The starting design is a 92-residue minibinder that lays its first and third helices against the target, a DUF4178 domain-containing protein from the Patescibacteria group.

Target sequence: MKIEDLLHHLKPGSQMNIHNKPFVFAGKAKITLDGGDVRYWLYEEDGGFLAVAPDAEELVLFHLLDEEIDPQGGMILHKGDEHEFSYEDAGVATGVDGGAAAEEGDRYSFSDYESDEGRVVRLITNENTGEIKAYEGTVVVEEDILASA

Starting design: NERARRVAERIKRLHKEIWAVVRKAWKAGPEELKRLIEELERMYEQIIREYEEYKREGGAEDVLRQYKLLLIFAKKPILAHKKRYAKLKAAQ

The two are predicted to dock like this:
């Protein structure tokens, strides 16, 4: 599926397959970053989300982790792999539709840690509530996302 | 296939080289940051040329996918650091 289709043609209950696993779309959060760029977090029913950065053409499939993660010196050890700080940003949820795990008007910051094997850990802080959620994920390409009829 | 293996190993080397530049960019002042962004842009343009050539010559699908991932990996820090640089210059 093209990024354009992901952003404009999904409805709650829409099904996709990503790497042979079902993804049932539940809701969308639009995050307007402090620099003006927009990020879309496309949530699935199981609490994960597909992170879409249209300007970078980046797609990352994230799954919610049940554990707390505390970076040490810009590093995370997760499932035996070292993940090194790679990116951070912050912004405001300027649009929330459906079953997204974000609150419109709240401020979110996030930091990414990447392994040598292309795995990503993202820590997302809701700065209004102090809640921190950790996710693990992988970068995907548009060809990895298959619409279900 | 020996060609696909050689290209896949080149992709891995380029990934490490991009990582090295990105690490420096997060710690760099404005003059060094500009130079590092220009280095990333040169690498990105070279990767595009290599990808297109490999694709035209009927490259292996799994290696073509690795090129796409590498291009995404390179593009994101370029975009992010160009904005950081513009903000740093505006504050001077």
């Amino acid at each position: 599926m093209k990024i354009e289709d992901l952003l404009h043609h999904l409805k709650p209950g829409s099904q996709m397959n990503i790497h042979n696993k079902p993804f049932v779309f539940a809701g969308k959060a639009k995050i307007t970053l402090d620099g003006g760029d927009v990020r879309y977090w496309l949530y699935e029913e199981d609490g994960g989300f597909l992170a879409v950065a249209p300007d970078a053409e980046e797609l990352v499939l994230f799954h919610l982790l049940d554990e707390e993660i505390d970076p040490q010196g810009g590093m995370i050890l997760h499932k035996g792999d070292e993940h090194e700080f790679s990116y951070e940003d912050a912004g405001v949820a300027t649009g929330v539709d459906g079953g997204a795990a974000a609150e419109e008007g709240d401020r979110y910051s996030f930091s990414d840690y990447e392994s040598d094997e292309g795995r990503v850990v993202r820590l997302i802080t809701n700065e209004n509530t102090g809640e921190i959620k950790a996710y693990e994920g992988t970068v995907v390409v548009e060809e990895d996302i298959l619409a279900s009829a | 296939n020996e060609r696909a293996r050689r290209v896949a190993e080149r992709i891995k080397r380029l990934h490490k080289e991009i990582w090295a530049v990105v690490r420096k960019a997060w710690k760099a002042g404005p003059e060094e940051l500009k130079r590092l962004i220009e280095e990333l842009e040169r690498m990105y343009e070279q990767i595009i040329r290599e990808y297109e050539e490999y694709k035209r010559e009927g490259g292996a699908e799994d290696v073509l996918r690795q090129y796409k991932l590498l291009l995404i990996f390179a593009k994101k820090p370029i975009l992010a650091h160009k904005k950081r640089y513009a903000k740093l210059k505006a504050a001077q």

On helix 1, Trp19, Arg23 and Trp26 cover the target strand running from Glu84 to Tyr87. Helix 3 mixes hydrophobic side chains with Arg65 and several lysines, which reach acidic target residues. All structures and binding effects here are computed, not measured in a laboratory. Each step changes the binder and is compared with the baseline, the best design so far.

The first step is Trp19Arg, replacing a ring that rests on the target's Glu84 and Ser86. The predicted verdict on binding is neutral, and the baseline stays. Arg19 forms salt bridges with the target's Glu84 and Asp116 and hydrogen-bonds to its Glu114 backbone, gains that may only offset the lost aromatic packing.

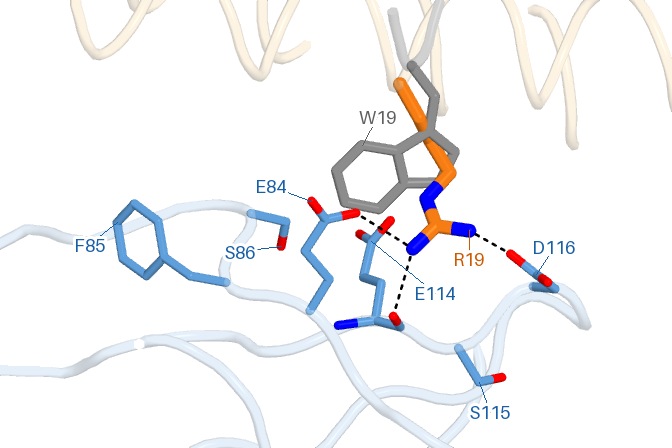
Trp19Arg near Glu84, Ser86, Glu114 and Asp116, with the old side chain gray, the new one orange and target residues blue. Throughout, dashed lines are the polar contacts of just the one model drawn; the text goes by what most predictions agree on, which may be fewer bonds.

Next comes Phe73Arg, where the helix 3 phenylalanine only grazes the target's Glu114. The target is expected to be bound less well, so Phe73 stays. Arg73 pairs with Glu114 and touches the target's Gly118 and Val139, but binder contacts from Trp19 to Glu84 and Lys75 to Glu57 disappear, perhaps outweighing the gain.

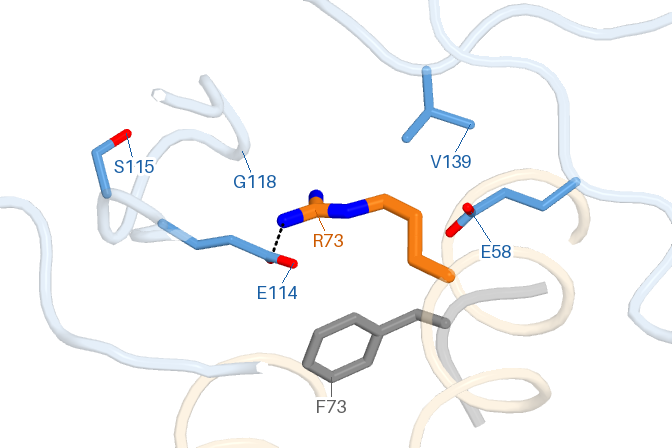
Phe73Arg beside the target's Glu114, Gly118 and Val139.

His15Arg changes a helix 1 residue that just brushes the target's Asp116. Predicted affinity is higher, and this becomes the baseline. Arg15 forms a salt bridge with the target's Glu114 and hydrogen-bonds to the backbone of Ser115 and Asp116. Its length and charge probably let it reach this acidic patch without displacing other contacts.

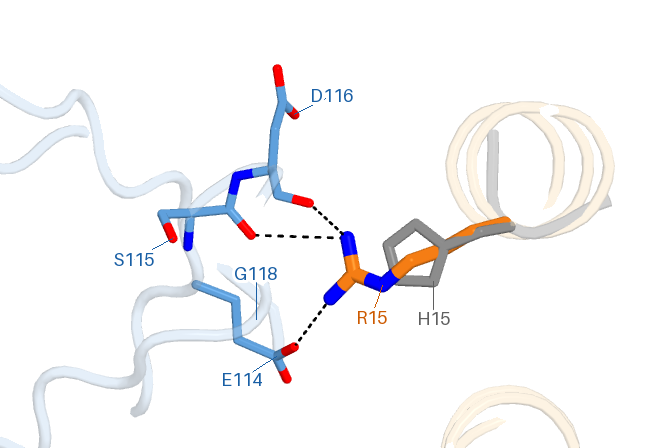
His15Arg with the target's Glu114, Ser115 and Asp116.

Ile72Val+Leu79Val shortens two helix 3 side chains, the first lying against the target's Glu58, the second against its Asp55 and Ala56. The pair is computed to be unfavorable and is dropped. Val72 still meets Glu58, but Val79 hardly reaches Asp55 and loses Ala56. Thinner packing or valine's weaker helix preference could be responsible.

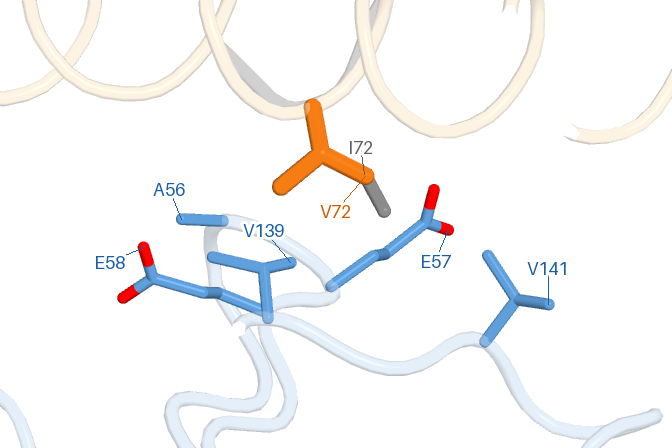
Ile72Val near the target's Ala56, Glu57 and Glu58.

In the current baseline, Trp19 hydrogen-bonds to the target's Glu84 and also leans on Glu114, while Val22 has no lasting target contact. For Trp19Arg+Val22Phe, the predicted verdict is unfavorable, and neither is kept. Arg19 again bridges Glu84 and Asp116, Phe22 finds no stable partner, and the binder's Arg23 loses its packing against Glu84. Phenylalanine's bulk is a suspect, though it is not tested alone.

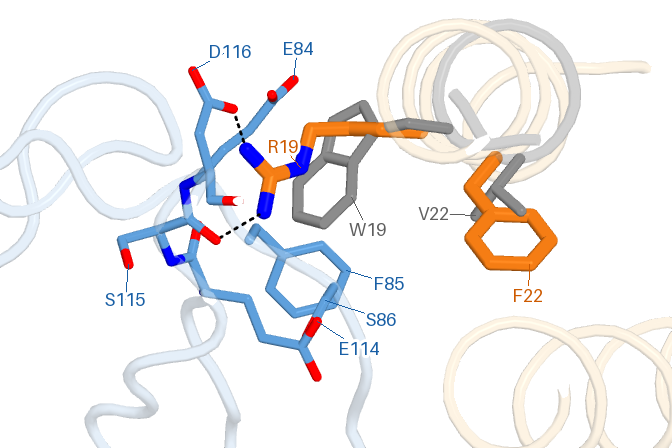
The Trp19Arg+Val22Phe step, shown near the target's Glu84, Glu114 and Asp116.

Arg65Ala removes a hydrogen bond to the target's His19 and a salt bridge with its Asp144. Binding is predicted to be far worse, so Arg65 stays. The binder no longer has a reliable modelled placement, suggesting that this arginine anchors its end of helix 3.

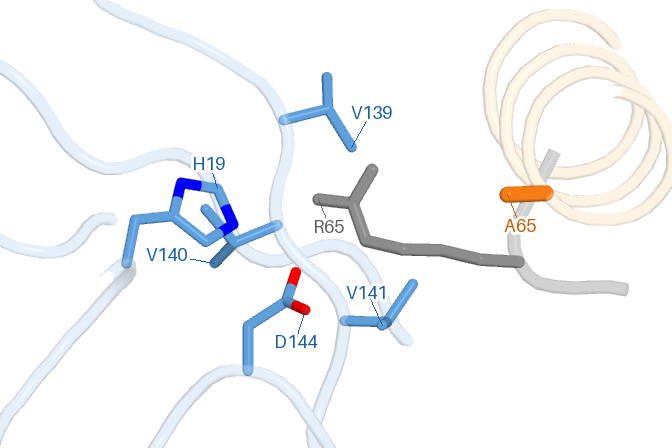
Arg65Ala near the target's His19 and Asp144.

Trp19Arg+Pro77Arg replaces the tryptophan against the target's Glu84 and Glu114, along with a helix 3 proline that makes no consistent target contact. Computed affinity rises, and both substitutions join Arg15 in the baseline. Arg19 bridges Glu84 and Asp116, while Arg77 pairs with the target's Glu58 and Glu114 and hydrogen-bonds to Ser86. The binder's Lys83 trades the target's Asp55 for Asp89, and Lys75 and Lys76 give up their links to Glu57 and Asp112. Added charge pairing and a helix freed of proline may both help, but the credit belongs to the pair.

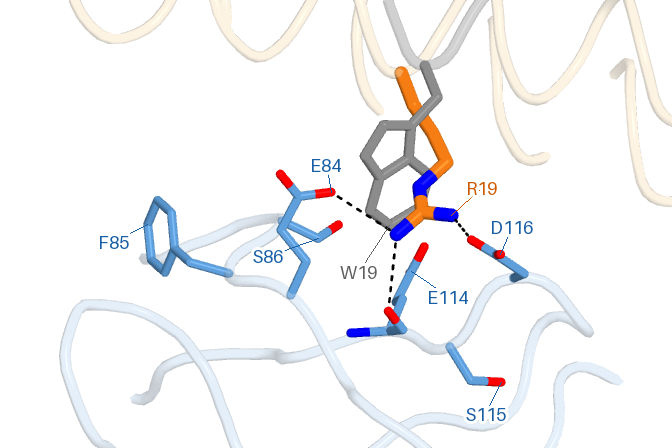
Trp19Arg among the target's Glu84, Glu114 and Asp116.

Phe73Tyr+Lys87Arg alters a ring now settled against the target's Glu114 and a lysine that skims its Asp34. The combination is predicted to be neutral and is not adopted. Tyr73 adds a hydrogen bond to Glu114, Arg87 remains marginal, and Arg77 loses its bond to the target's Ser86, so gains and losses may cancel.

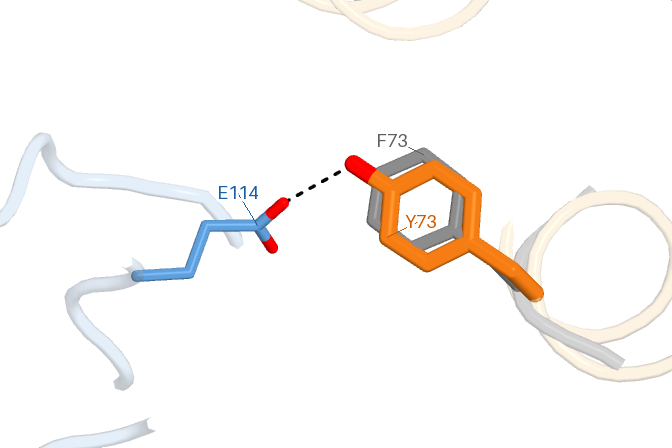
Phe73Tyr next to the target's Glu114.

Val22Phe+Phe73Tyr starts from a valine lightly touching the target's Ser86 and the same ring on Glu114. The predicted verdict is strongly unfavorable, leaving the baseline unchanged. Phe22 reaches the target's Tyr87 and Tyr73 hydrogen-bonds to Glu114, but the binder's Arg19 and Trp26 lose their hydrogen bonds to the target backbone, and Arg23 loses packing. Since Tyr73 was tolerated in the previous pair, crowding of helix 1 by Phe22 is the likelier cause.

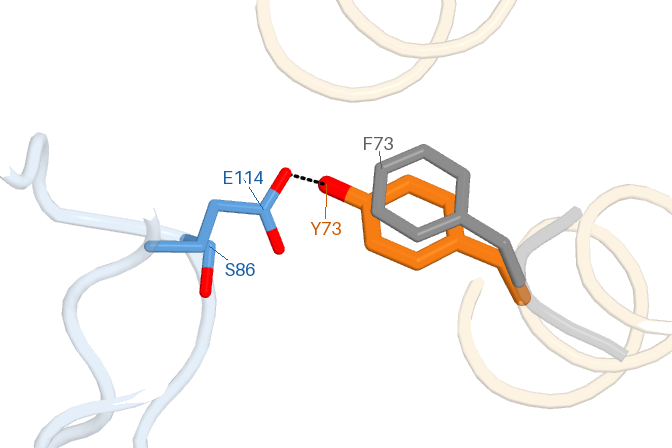
Phe73Tyr with the target's Ser86 and Glu114.

Trp26Arg replaces a ring that spreads over the target's Phe85, Tyr87 and Glu88 and hydrogen-bonds to its Ser86 backbone. The target is expected to be bound far less well, and Trp26 stays. Arg26 holds only Phe85, through packing and a backbone hydrogen bond, while Arg77 and Lys83 on helix 3 also lose contacts. A narrow, flexible side chain apparently cannot cover this aromatic patch.

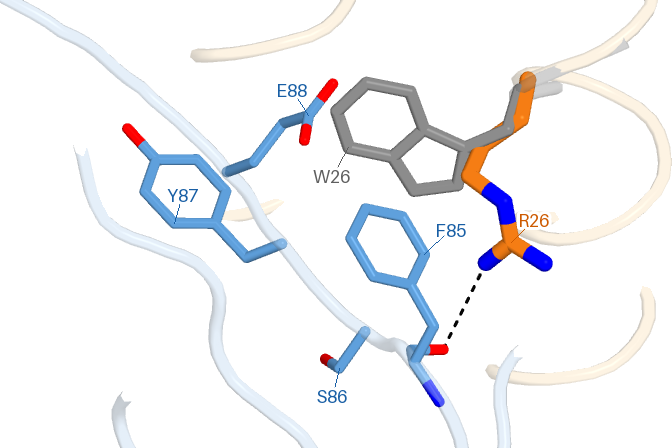
Trp26Arg over the target's Phe85, Ser86, Tyr87 and Glu88.

Trp26Arg+Phe73Tyr changes that same tryptophan together with the phenylalanine on the target's Glu114. Predicted affinity is far lower, and the pair is set aside. Arg26 is again confined to the target's Phe85, and Tyr73 scarcely meets Glu114, offering no apparent compensation.

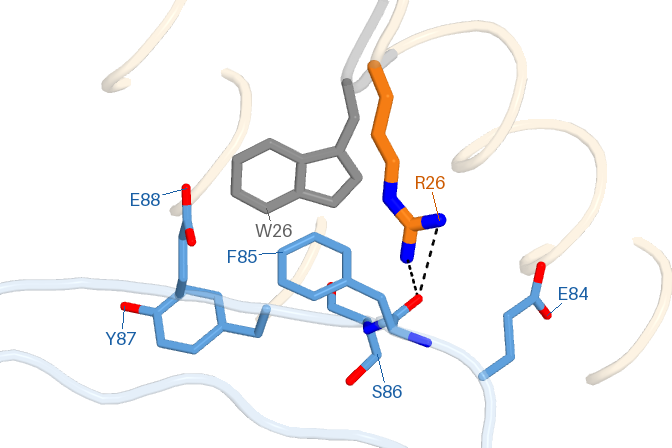
Trp26Arg along the target strand from Glu84 to Glu88.

Trp26Arg+Lys87Arg combines the tryptophan swap with a change to the lysine at the fringe of the target's Asp34. This is computed to be strongly unfavorable and is discarded. Arg26 gains a salt bridge with the target's Glu84, while Arg87 has no persistent contact. Even a charge pair seems a poor substitute for the ring.

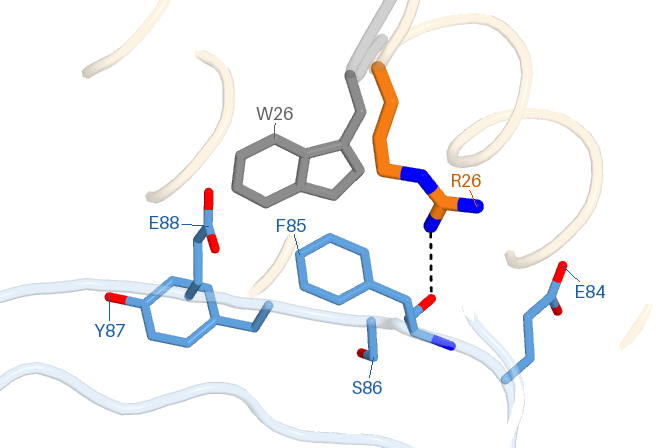
Trp26Arg with the target's Glu84, Phe85 and Tyr87.

Trp26Arg+Ala80Trp changes two residues that both touch the target's Tyr87. The predicted verdict is unfavorable, though less severely than for Trp26Arg alone, and the baseline holds. Trp80 covers the target's Phe85, Tyr87 and Glu88 and hydrogen-bonds to the Glu88 backbone. It probably refills part of the vacated patch from helix 3, although the contacts Arg77 and Lys83 lost with Trp26Arg are not restored.

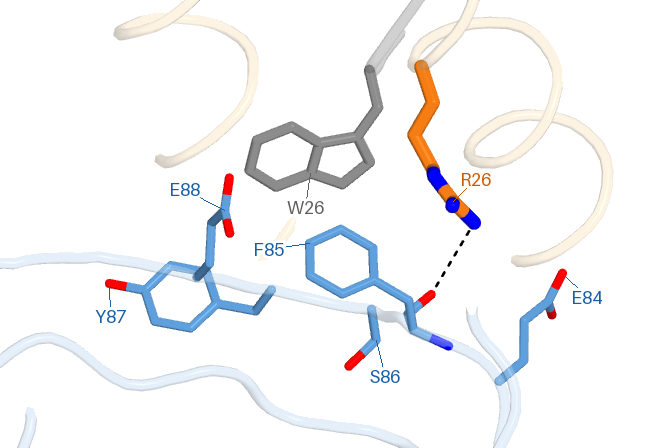
Trp26Arg beside the target's Phe85, Tyr87 and Glu88.

Lys68Glu reverses the charge of a residue paired with the target's Glu143. Binding is expected to be far worse, so Lys68 remains. No trustworthy bound arrangement emerges, plausibly because attraction has turned into repulsion.

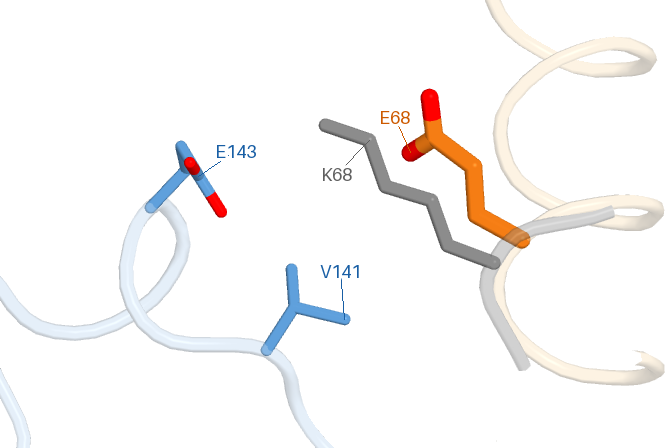
Lys68Glu near the target's Val141 and Glu143.

Trp26Leu puts a smaller hydrophobic side chain in place of the ring spanning the target's Phe85 to Glu88. Predicted affinity is far lower, and the substitution is rejected. Leu26 touches only Phe85 and has no side-chain donor for the Ser86 backbone. As with arginine, the likely shortfall is tryptophan's broad face and well-placed hydrogen bond.

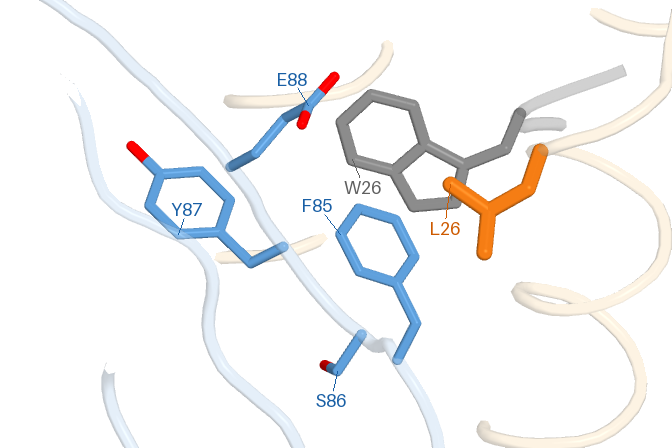
Trp26Leu against the target's Phe85, Ser86, Tyr87 and Glu88.

The best design overall is His15Arg+Trp19Arg+Pro77Arg, predicted to bind far better than the start, with a confidently modelled interface.

Final design: NERARRVAERIKRLRKEIRAVVRKAWKAGPEELKRLIEELERMYEQIIREYEEYKREGGAEDVLRQYKLLLIFAKKRILAHKKRYAKLKAAQ

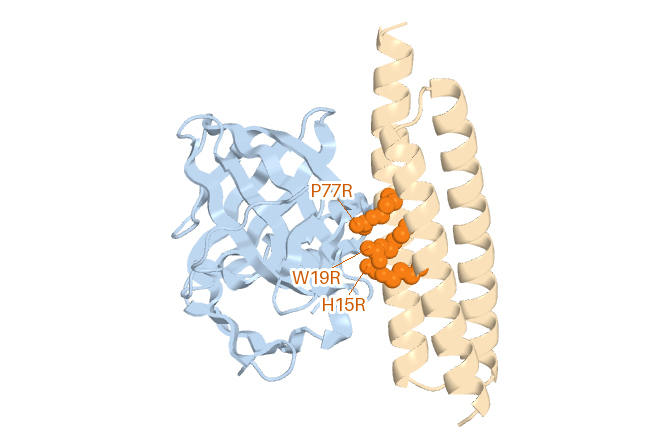
The final complex, with the target pale blue, the binder pale orange and the side chains changed from the start as orange spheres.

For this target, the predictions favor well-placed positive charge around a large aromatic anchor. The anchor is the binder's Trp26, covering the target's Phe85 and Tyr87 and bonding to its Ser86 backbone. The binder's Arg65 and Lys68 should stay basic, facing the target's Asp144 and Glu143. Arginine at binder position 15, and at 19 and 77 together, suits the acidic surface formed by Glu58, Glu84, Glu114 and Asp116. The predictions also favor keeping Ile72 and Leu79 over a pair of valines, and an aromatic ring over arginine at 73. They argue against arginine or leucine at 26 and, more tentatively, phenylalanine at 22. A new salt bridge seems most useful where it adds reach without sacrificing the packing already there.